The target is a response regulator receiver protein from Chloroflexota.

Target sequence: MTNGKGGREVDRKRVILIGDRWETQMLAACALEGAGYDAITLFDKRRAVEAVKDIKPDLVLLDMDLPKLRSVQIVRSLRRDAATQNVPIIGIVSSGEEQAVAGRFNGLADVFPQPFDKRTLLRKVRKVLRDGRTERNGR

Starting nanobody, numbered sequentially along the chain: QVQLVESGGGLVQPRGSLRLSCAASGFISSINQMSWYRQAPGKEREMVSTIHLRYNVPNYSDSVKGRFTISRDNAKNTVYLHMNSLKPEDTAVYYCNALTPGGPPWGQGTQVTVSS

Folding the sequences together gives this model.
Amino acid sequence: MTNGKGGREVDRKRVILIGDRWETQMLAACALEGAGYDAITLFDKRRAVEAVKDIKPDLVLLDMDLPKLRSVQIVRSLRRDAATQNVPIIGIVSSGEEQAVAGRFNGLADVFPQPFDKRTLLRKVRKVLRDGRTERNGR
Amino acid sequence: QVQLVESGGGLVQPRGSLRLSCAASGFISSINQMSWYRQAPGKEREMVSTIHLRYNVPNYSDSVKGRFTISRDNAKNTVYLHMNSLKPEDTAVYYCNALTPGGPPWGQGTQVTVSS
Repeated sequence: MTNGKGGREVDRKRVILIGDRWETQMLAACALEGAGYDAITLFDKRRAVEAVKDIKPDLVLLDMDLPKLRSVQIVRSLRRDAATQNVPIIGIVSSGEEQAVAGRFNGLADVFPQPFDKRTLLRKVRKVLRDGRTERNGR
Repeated sequence: QVQLVESGGGLVQPRGSLRLSCAASGFISSINQMSWYRQAPGKEREMVSTIHLRYNVPNYSDSVKGRFTISRDNAKNTVYLHMNSLKPEDTAVYYCNALTPGGPPWGQGTQVTVSS
């Protein structure tokens, strides 16, 4: 009980979800909270860089709305700033766009589709957070 | 377990204002985020607004952006929905909800009616 309750709450990994597709955001947030993460939703992409710097999350889930290019600008801005340049970023993409986005944007740790598979989302989040724990500071 | 109590609904004229309250009690240390949803007759429940209880990241649906403001009073474990410039299409039962590991509880809601 204490592992999934109040005492563990202050030690929970923080995941910020950024994007204006609220249904996807809230579904992902619910899945993350159920798995023991502190999910923070931000719909206003214009506040993304400020929020990441203020909150210092362990992971960013970013809605990759390719037609608008704002998500690309957010990734670039986070990677240019020493305070945020190492935060892992998972892109949320439209189904069928995974390969077009994966590896195209320098600085994404992974991608996953929407509508999302809860199990796949949680597996990817766990993997990225585990790998981030083993990365050396400064790289 | 968490208990949520909504209040503050009522009948109001167009362009009027109301403030809804959602008071949380019980195992409130498990709550990181609170939300307002609404359901009009014959329609599906929709998200209205959400707020994280620690970080300043309020969110609003497009239909209420600029008219509604969510706020919190952590000392009272209460969130508020300040509704201004109300329209007949805002008529609905408003529900408060919390993201918790056991799933969000739903209460009875509070009725908001904007006369036409």

All structures and binding effects described here are computed, not measured.

Problem: The binder's Tyr55 rests against target Arg14, Ile40 and Ile55, and its Leu99, in CDR3, against target helix residues Ala29, Cys30 and Glu33. True or false: lysine in place of Tyr55, with valine in place of Leu99, would boost predicted affinity.

Solution: False; predicted affinity goes down, so the starting design remains the parent sequence. Val99 keeps the helix contacts, but Lys55 loses the ring's packing and brings positive charge near target Arg14, making it the likelier cause.

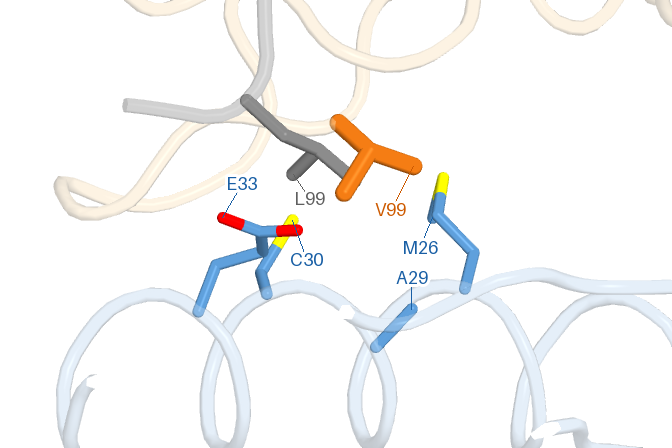
Valine in place of Leu99, with the old side chain gray, the new one orange, and target Met26, Ala29, Cys30 and Glu33 blue. The close-ups each come from a single predicted structure, whose polar contacts are dashed; a bond that most other predictions lack is treated as absent in the text.

Problem: In CDR1, Asn32 hydrogen-bonds to target Glu33 and Asp38; in CDR2, Asn56 grazes target Arg47. Arginine in place of Asn32 and glycine in place of Asn56: good idea or bad idea for binding?

Solution: Good idea; predicted affinity rises, and both swaps are kept. Arg32 forms a salt bridge with target Glu9 and lies against target Glu33 and the like-charged Arg12. Gly56 makes no lasting contact. Arginine's reach may help, though so might glycine's flexibility.

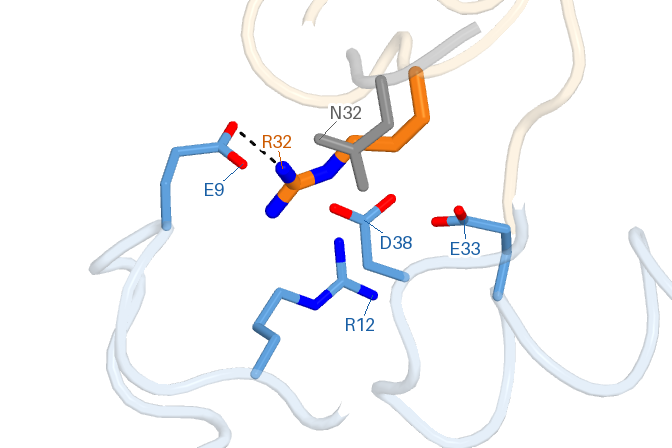
Arginine in place of Asn32, with target Glu9, Arg12, Glu33 and Asp38.

Problem: Pro58 in CDR2 brushes target Arg47, while Pro104 in CDR3 has no stable partner. With glutamate in place of Pro58 and alanine in place of Pro104, which way does binding move, if at all?

Solution: Upward: modelled binding improves, and this becomes the parent sequence. Glu58 makes a backbone hydrogen bond to target Arg47. Binder Arg32 and Arg54 gain salt bridges to target Glu33 and Asp38 respectively, and His52 shifts its hydrogen bond from target Asp38 to the Ala39 backbone. Removing prolines may let the loops settle.

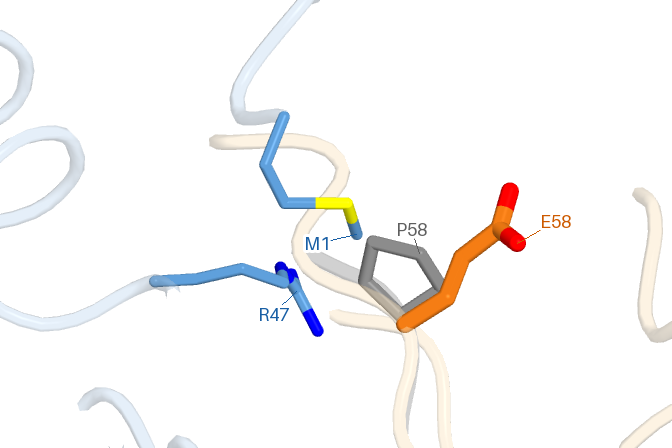
Glutamate in place of Pro58, with target Met1 and Arg47.

Problem: Gly56 skims target Met1, and Leu99 lies on the target helix. Is it correct that a variant with tyrosine in place of Gly56 and aspartate in place of Leu99 outperforms the parent sequence?

Solution: Incorrect; it is predicted to underperform by far and is dropped. Tyr56 finds no steady partner, while Asp99 gives up the helix packing and sits near target Glu33. Repulsion between these acids probably compounds the loss of hydrophobic contact.

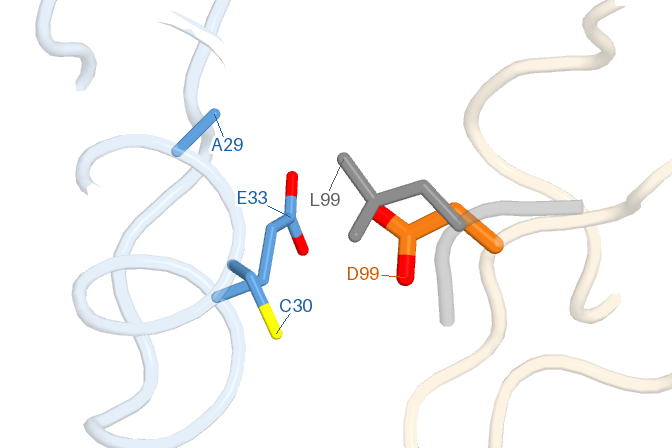
Aspartate in place of Leu99, with target Ala29, Cys30 and Glu33.

Problem: Binder Gln33 hydrogen-bonds to target Thr41, and His52 engages Ala39 and Ile40 on the same target strand. Does glutamate in place of Gln33, with asparagine in place of His52, reduce affinity?

Solution: No, computed affinity seems to increase, and both swaps carry forward. The hydrogen bonds to target Thr41 and Ala39 persist. Framework Tyr37 now meets target Met26, and Arg45 gains packing and a backbone hydrogen bond with target Trp22. Some other packing lapses, so the benefit may come from a reseating of the binder that neither swap can claim alone.

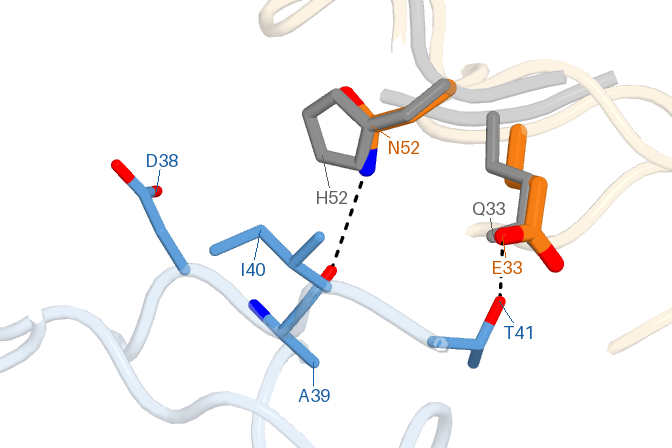
Asparagine in place of His52 and glutamate in place of Gln33, with target Asp38, Ala39, Ile40 and Thr41.

Problem: Glu58 has its backbone bond to target Arg47, and Leu99 covers target Ala29 and Cys30. True or false: threonine in place of Glu58, with proline in place of Leu99, would boost affinity.

Solution: False; expected affinity falls, and the parent sequence stays. Thr58 preserves the bond, but Pro99 loses hold of the helix, and binder Tyr37 and Arg45 release target Met26 and Trp22. Proline probably cannot supply leucine's reach and may distort the loop.

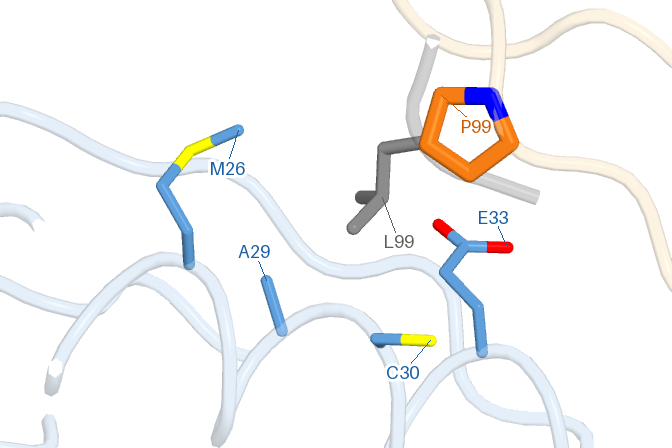
Proline in place of Leu99, with target Met26, Ala29, Cys30 and Glu33.

Problem: Arg32 pairs with target Glu33 but sits near target Arg12, and Gly103 in CDR3 just reaches target Cys30. Histidine in place of Arg32 and methionine in place of Gly103: good idea or bad?

Solution: Neither, really. Predicted binding holds about steady, and the swaps are not kept. His32 hydrogen-bonds to target Glu33, while Met103 adds little contact. Binder Arg54 picks up a salt bridge to that glutamate, perhaps compensating for the one lost.

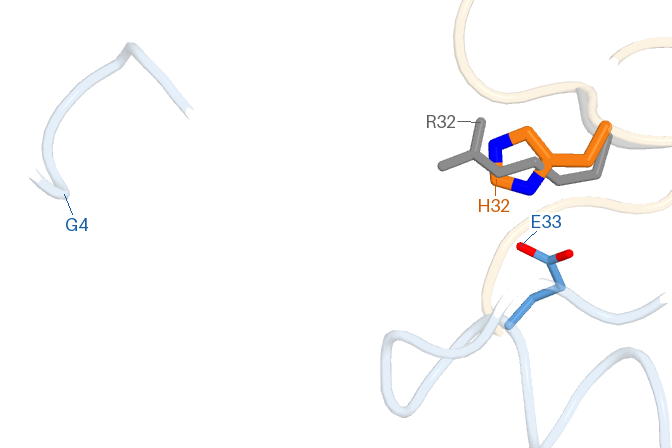
Histidine in place of Arg32, with target Gly4 and Glu33.

Problem: Binder Glu33 bonds to target Thr41, and Ala104 now leans on target Met26. With glutamine in place of Glu33 and proline in place of Ala104, what is the direction of any change in binding?

Solution: Downward: modelled binding deteriorates, so this step is discarded. Gln33 still bonds to target Thr41, but Pro104 leaves target Met26, and binder Arg45 and Asn52 lose their hydrogen bonds. A stiffer CDR3 could be responsible, as could the lost charge.

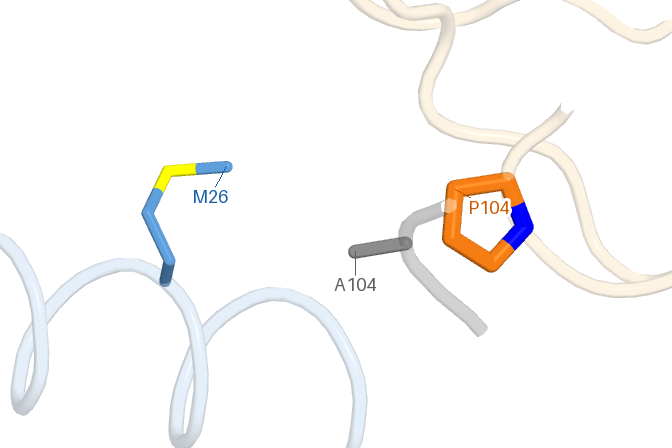
Proline in place of Ala104, with target Met26.

Problem: In CDR3, Asn97 lightly touches target Met26, and Leu99 fits against target Ala29 and Cys30. Is it correct that aspartate in place of Asn97, with phenylalanine in place of Leu99, outperforms the parent sequence?

Solution: Incorrect; predicted binding is far weaker, and neither swap stays. Asp97 has no stable contact, Phe99 trades target Ala29 for Glu33, and binder Tyr37 and Arg45 lose their hold on target Met26 and Trp22. The ring may be too bulky, or the unpaired charge costly.

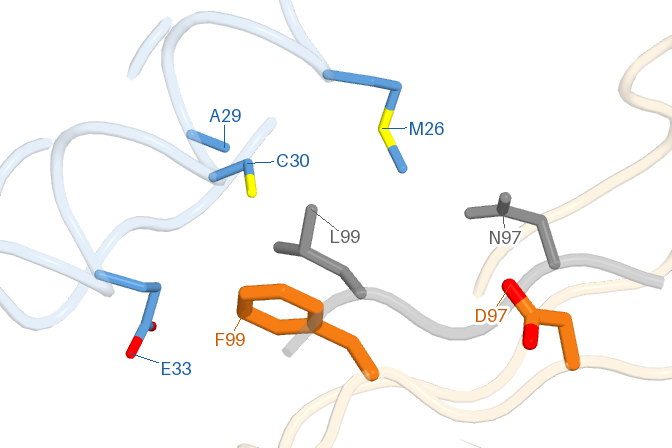
Phenylalanine in place of Leu99 and aspartate in place of Asn97, with target Met26, Ala29, Cys30 and Glu33.

Problem: Asn52 bonds to the backbone of target Ala39. Asn59, also in CDR2, bonds to the target's Thr41 side chain and Thr41 and Phe43 backbone, nestling against Leu42 and Phe43. Does leucine in place of Asn52, with histidine in place of Asn59, reduce affinity?

Solution: Yes, computed affinity seems to decrease sharply, and the parent sequence stands. The variant cannot be placed reliably on the target, so no new contacts explain the result. Losing amides that suit the exposed backbone is a plausible cause.

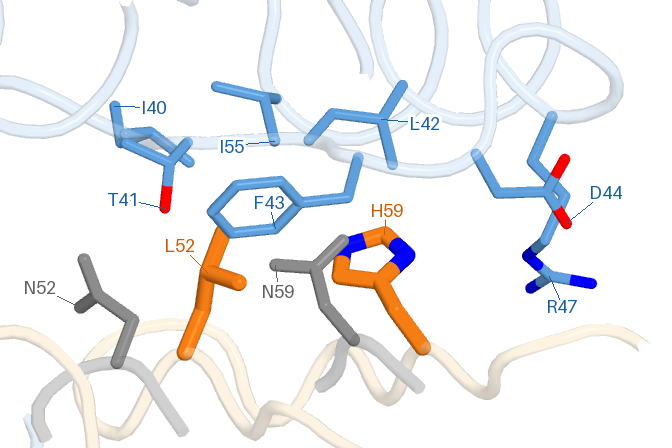
Histidine in place of Asn59 and leucine in place of Asn52, with target Ile40, Thr41, Leu42 and Phe43.

Problem: Asn59 bonds along the target strand, and Ala104 touches target Met26. True or false: leucine in place of Asn59, with serine in place of Ala104, would boost affinity.

Solution: False; predicted affinity drops steeply, and both swaps are set aside. Again the binder's position is uncertain. Leucine is near asparagine in size, but its side chain cannot hydrogen-bond, which points to position 59 without clearing the serine.

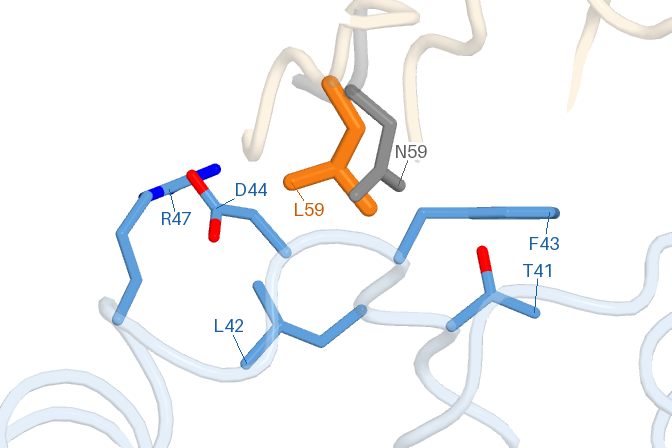
Leucine in place of Asn59, overlaid on the parent's pose, with target Thr41, Leu42, Phe43, Asp44 and Arg47.

Problem: Asn59 holds target Thr41 and Phe43, while Thr100 in CDR3 grazes target Cys30. Aspartate in place of Asn59 and serine in place of Thr100: good idea or bad?

Solution: Bad idea; predicted binding drops, leaving the parent sequence unchanged. Ser100 still grazes target Cys30. Asp59 keeps the packing and bonds to the backbone of target Phe43 and Asp44, but loses Thr41. The site likely prefers an amide, which donates hydrogen bonds as well as accepting them.

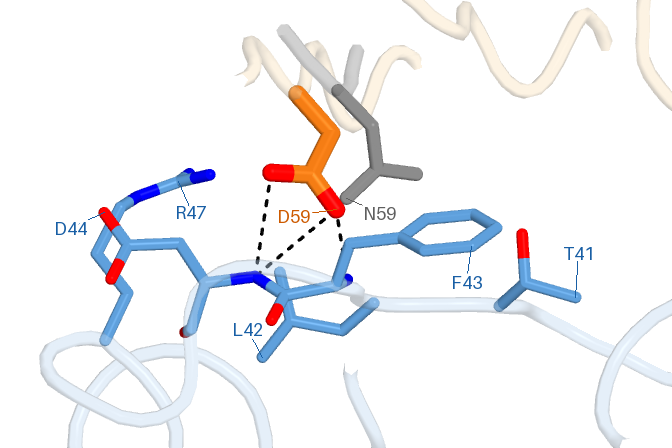
Aspartate in place of Asn59, with target Thr41, Leu42, Phe43, Asp44 and Arg47.

Problem: Leu99 sits on target Ala29 and Cys30, and Pro101 on target Glu33. With histidine in place of Leu99 and isoleucine in place of Pro101, which way does binding go, if either?

Solution: Downward: modelled binding deteriorates greatly, and the step is rejected. His99 meets target Met26 instead, Ile101 finds no lasting contact, and binder Tyr37 and Arg45 again lose contacts. A polar ring probably suits this hydrophobic patch poorly, and the loop may miss its proline.

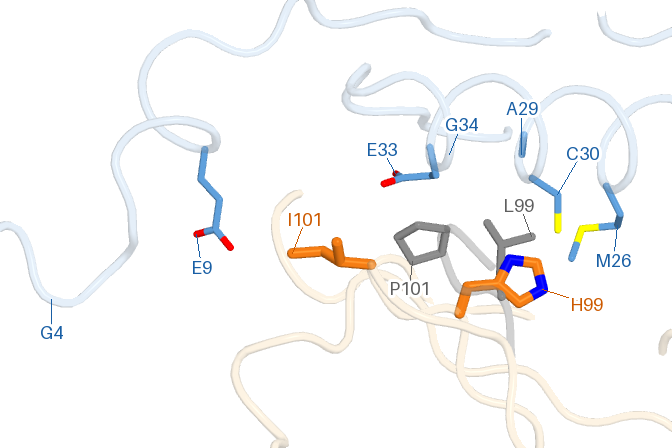
Histidine in place of Leu99 and isoleucine in place of Pro101, with target Met26, Ala29, Cys30 and Glu33.

Problem: Thr100 brushes target Cys30, while Pro101 rests on target Glu33. Does glycine in place of Thr100, with valine in place of Pro101, reduce affinity?

Solution: Yes, computed affinity seems to decrease, so neither swap is retained. Gly100 only skims target Glu33, Val101 loses it, and the same framework contacts slip. Both swaps add flexibility, which may unsettle CDR3.

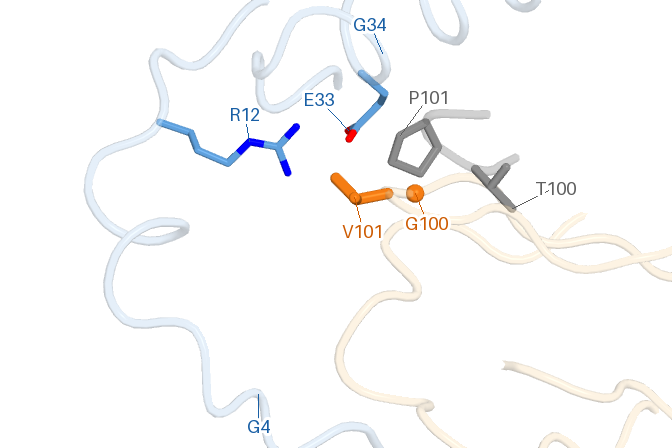
Valine in place of Pro101 and glycine in place of Thr100, with target Gly4, Arg12, Glu33 and Gly34.

Problem: Asn97 scarcely meets target Met26, and Leu99 covers target Ala29 and Cys30. Is it correct that threonine in place of Asn97, with valine in place of Leu99, outperforms the parent sequence?

Solution: Incorrect; predicted performance is about on par, and the parent sequence is kept. Thr97 settles against target Met26, and Val99 preserves leucine's contacts. A smaller aliphatic residue seems acceptable, supporting the suspicion that Lys55 causes the loss in the first step.

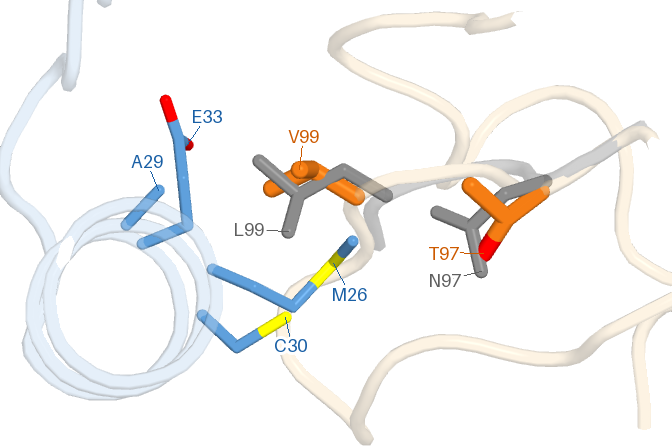
Valine in place of Leu99 and threonine in place of Asn97, with target Met26, Ala29, Cys30 and Glu33.

The best design comes from the fifth step and carries Arg32, Glu33, Asn52, Gly56, Glu58 and Ala104. It is predicted to bind far better than the start, with a confidently modelled interface.

Final sequence: QVQLVESGGGLVQPRGSLRLSCAASGFISSIREMSWYRQAPGKEREMVSTINLRYGVENYSDSVKGRFTISRDNAKNTVYLHMNSLKPEDTAVYYCNALTPGGAPWGQGTQVTVSS

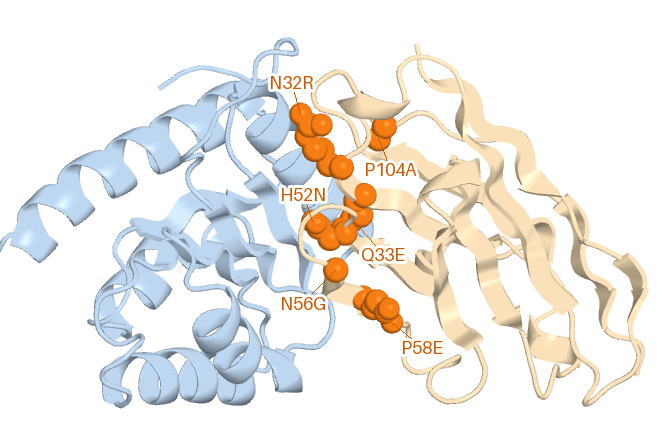
The final complex, with the target pale blue, the binder pale orange and side chains that differ from the start as orange spheres.

What, then, does this target want? Along its strand, the predictions favor hydrogen-bonding binder residues: Asn59 especially, with Asn52 and Glu33, and Tyr55 packing nearby. Against its helix, they favor leucine or valine at binder position 99, supported by Pro101 and Ala104, while framework Tyr37, Arg45 and Trp106 cover the patch at target Trp22 and Met26. Binder Arg32 and Arg54 add salt bridges, though the former appears replaceable.

The predictions argue against aspartate, proline or aromatic rings at binder position 99, lysine at 55, losing the amide at 59, and replacing Pro101. Every swap comes paired with another, so each of these preferences remains an inference.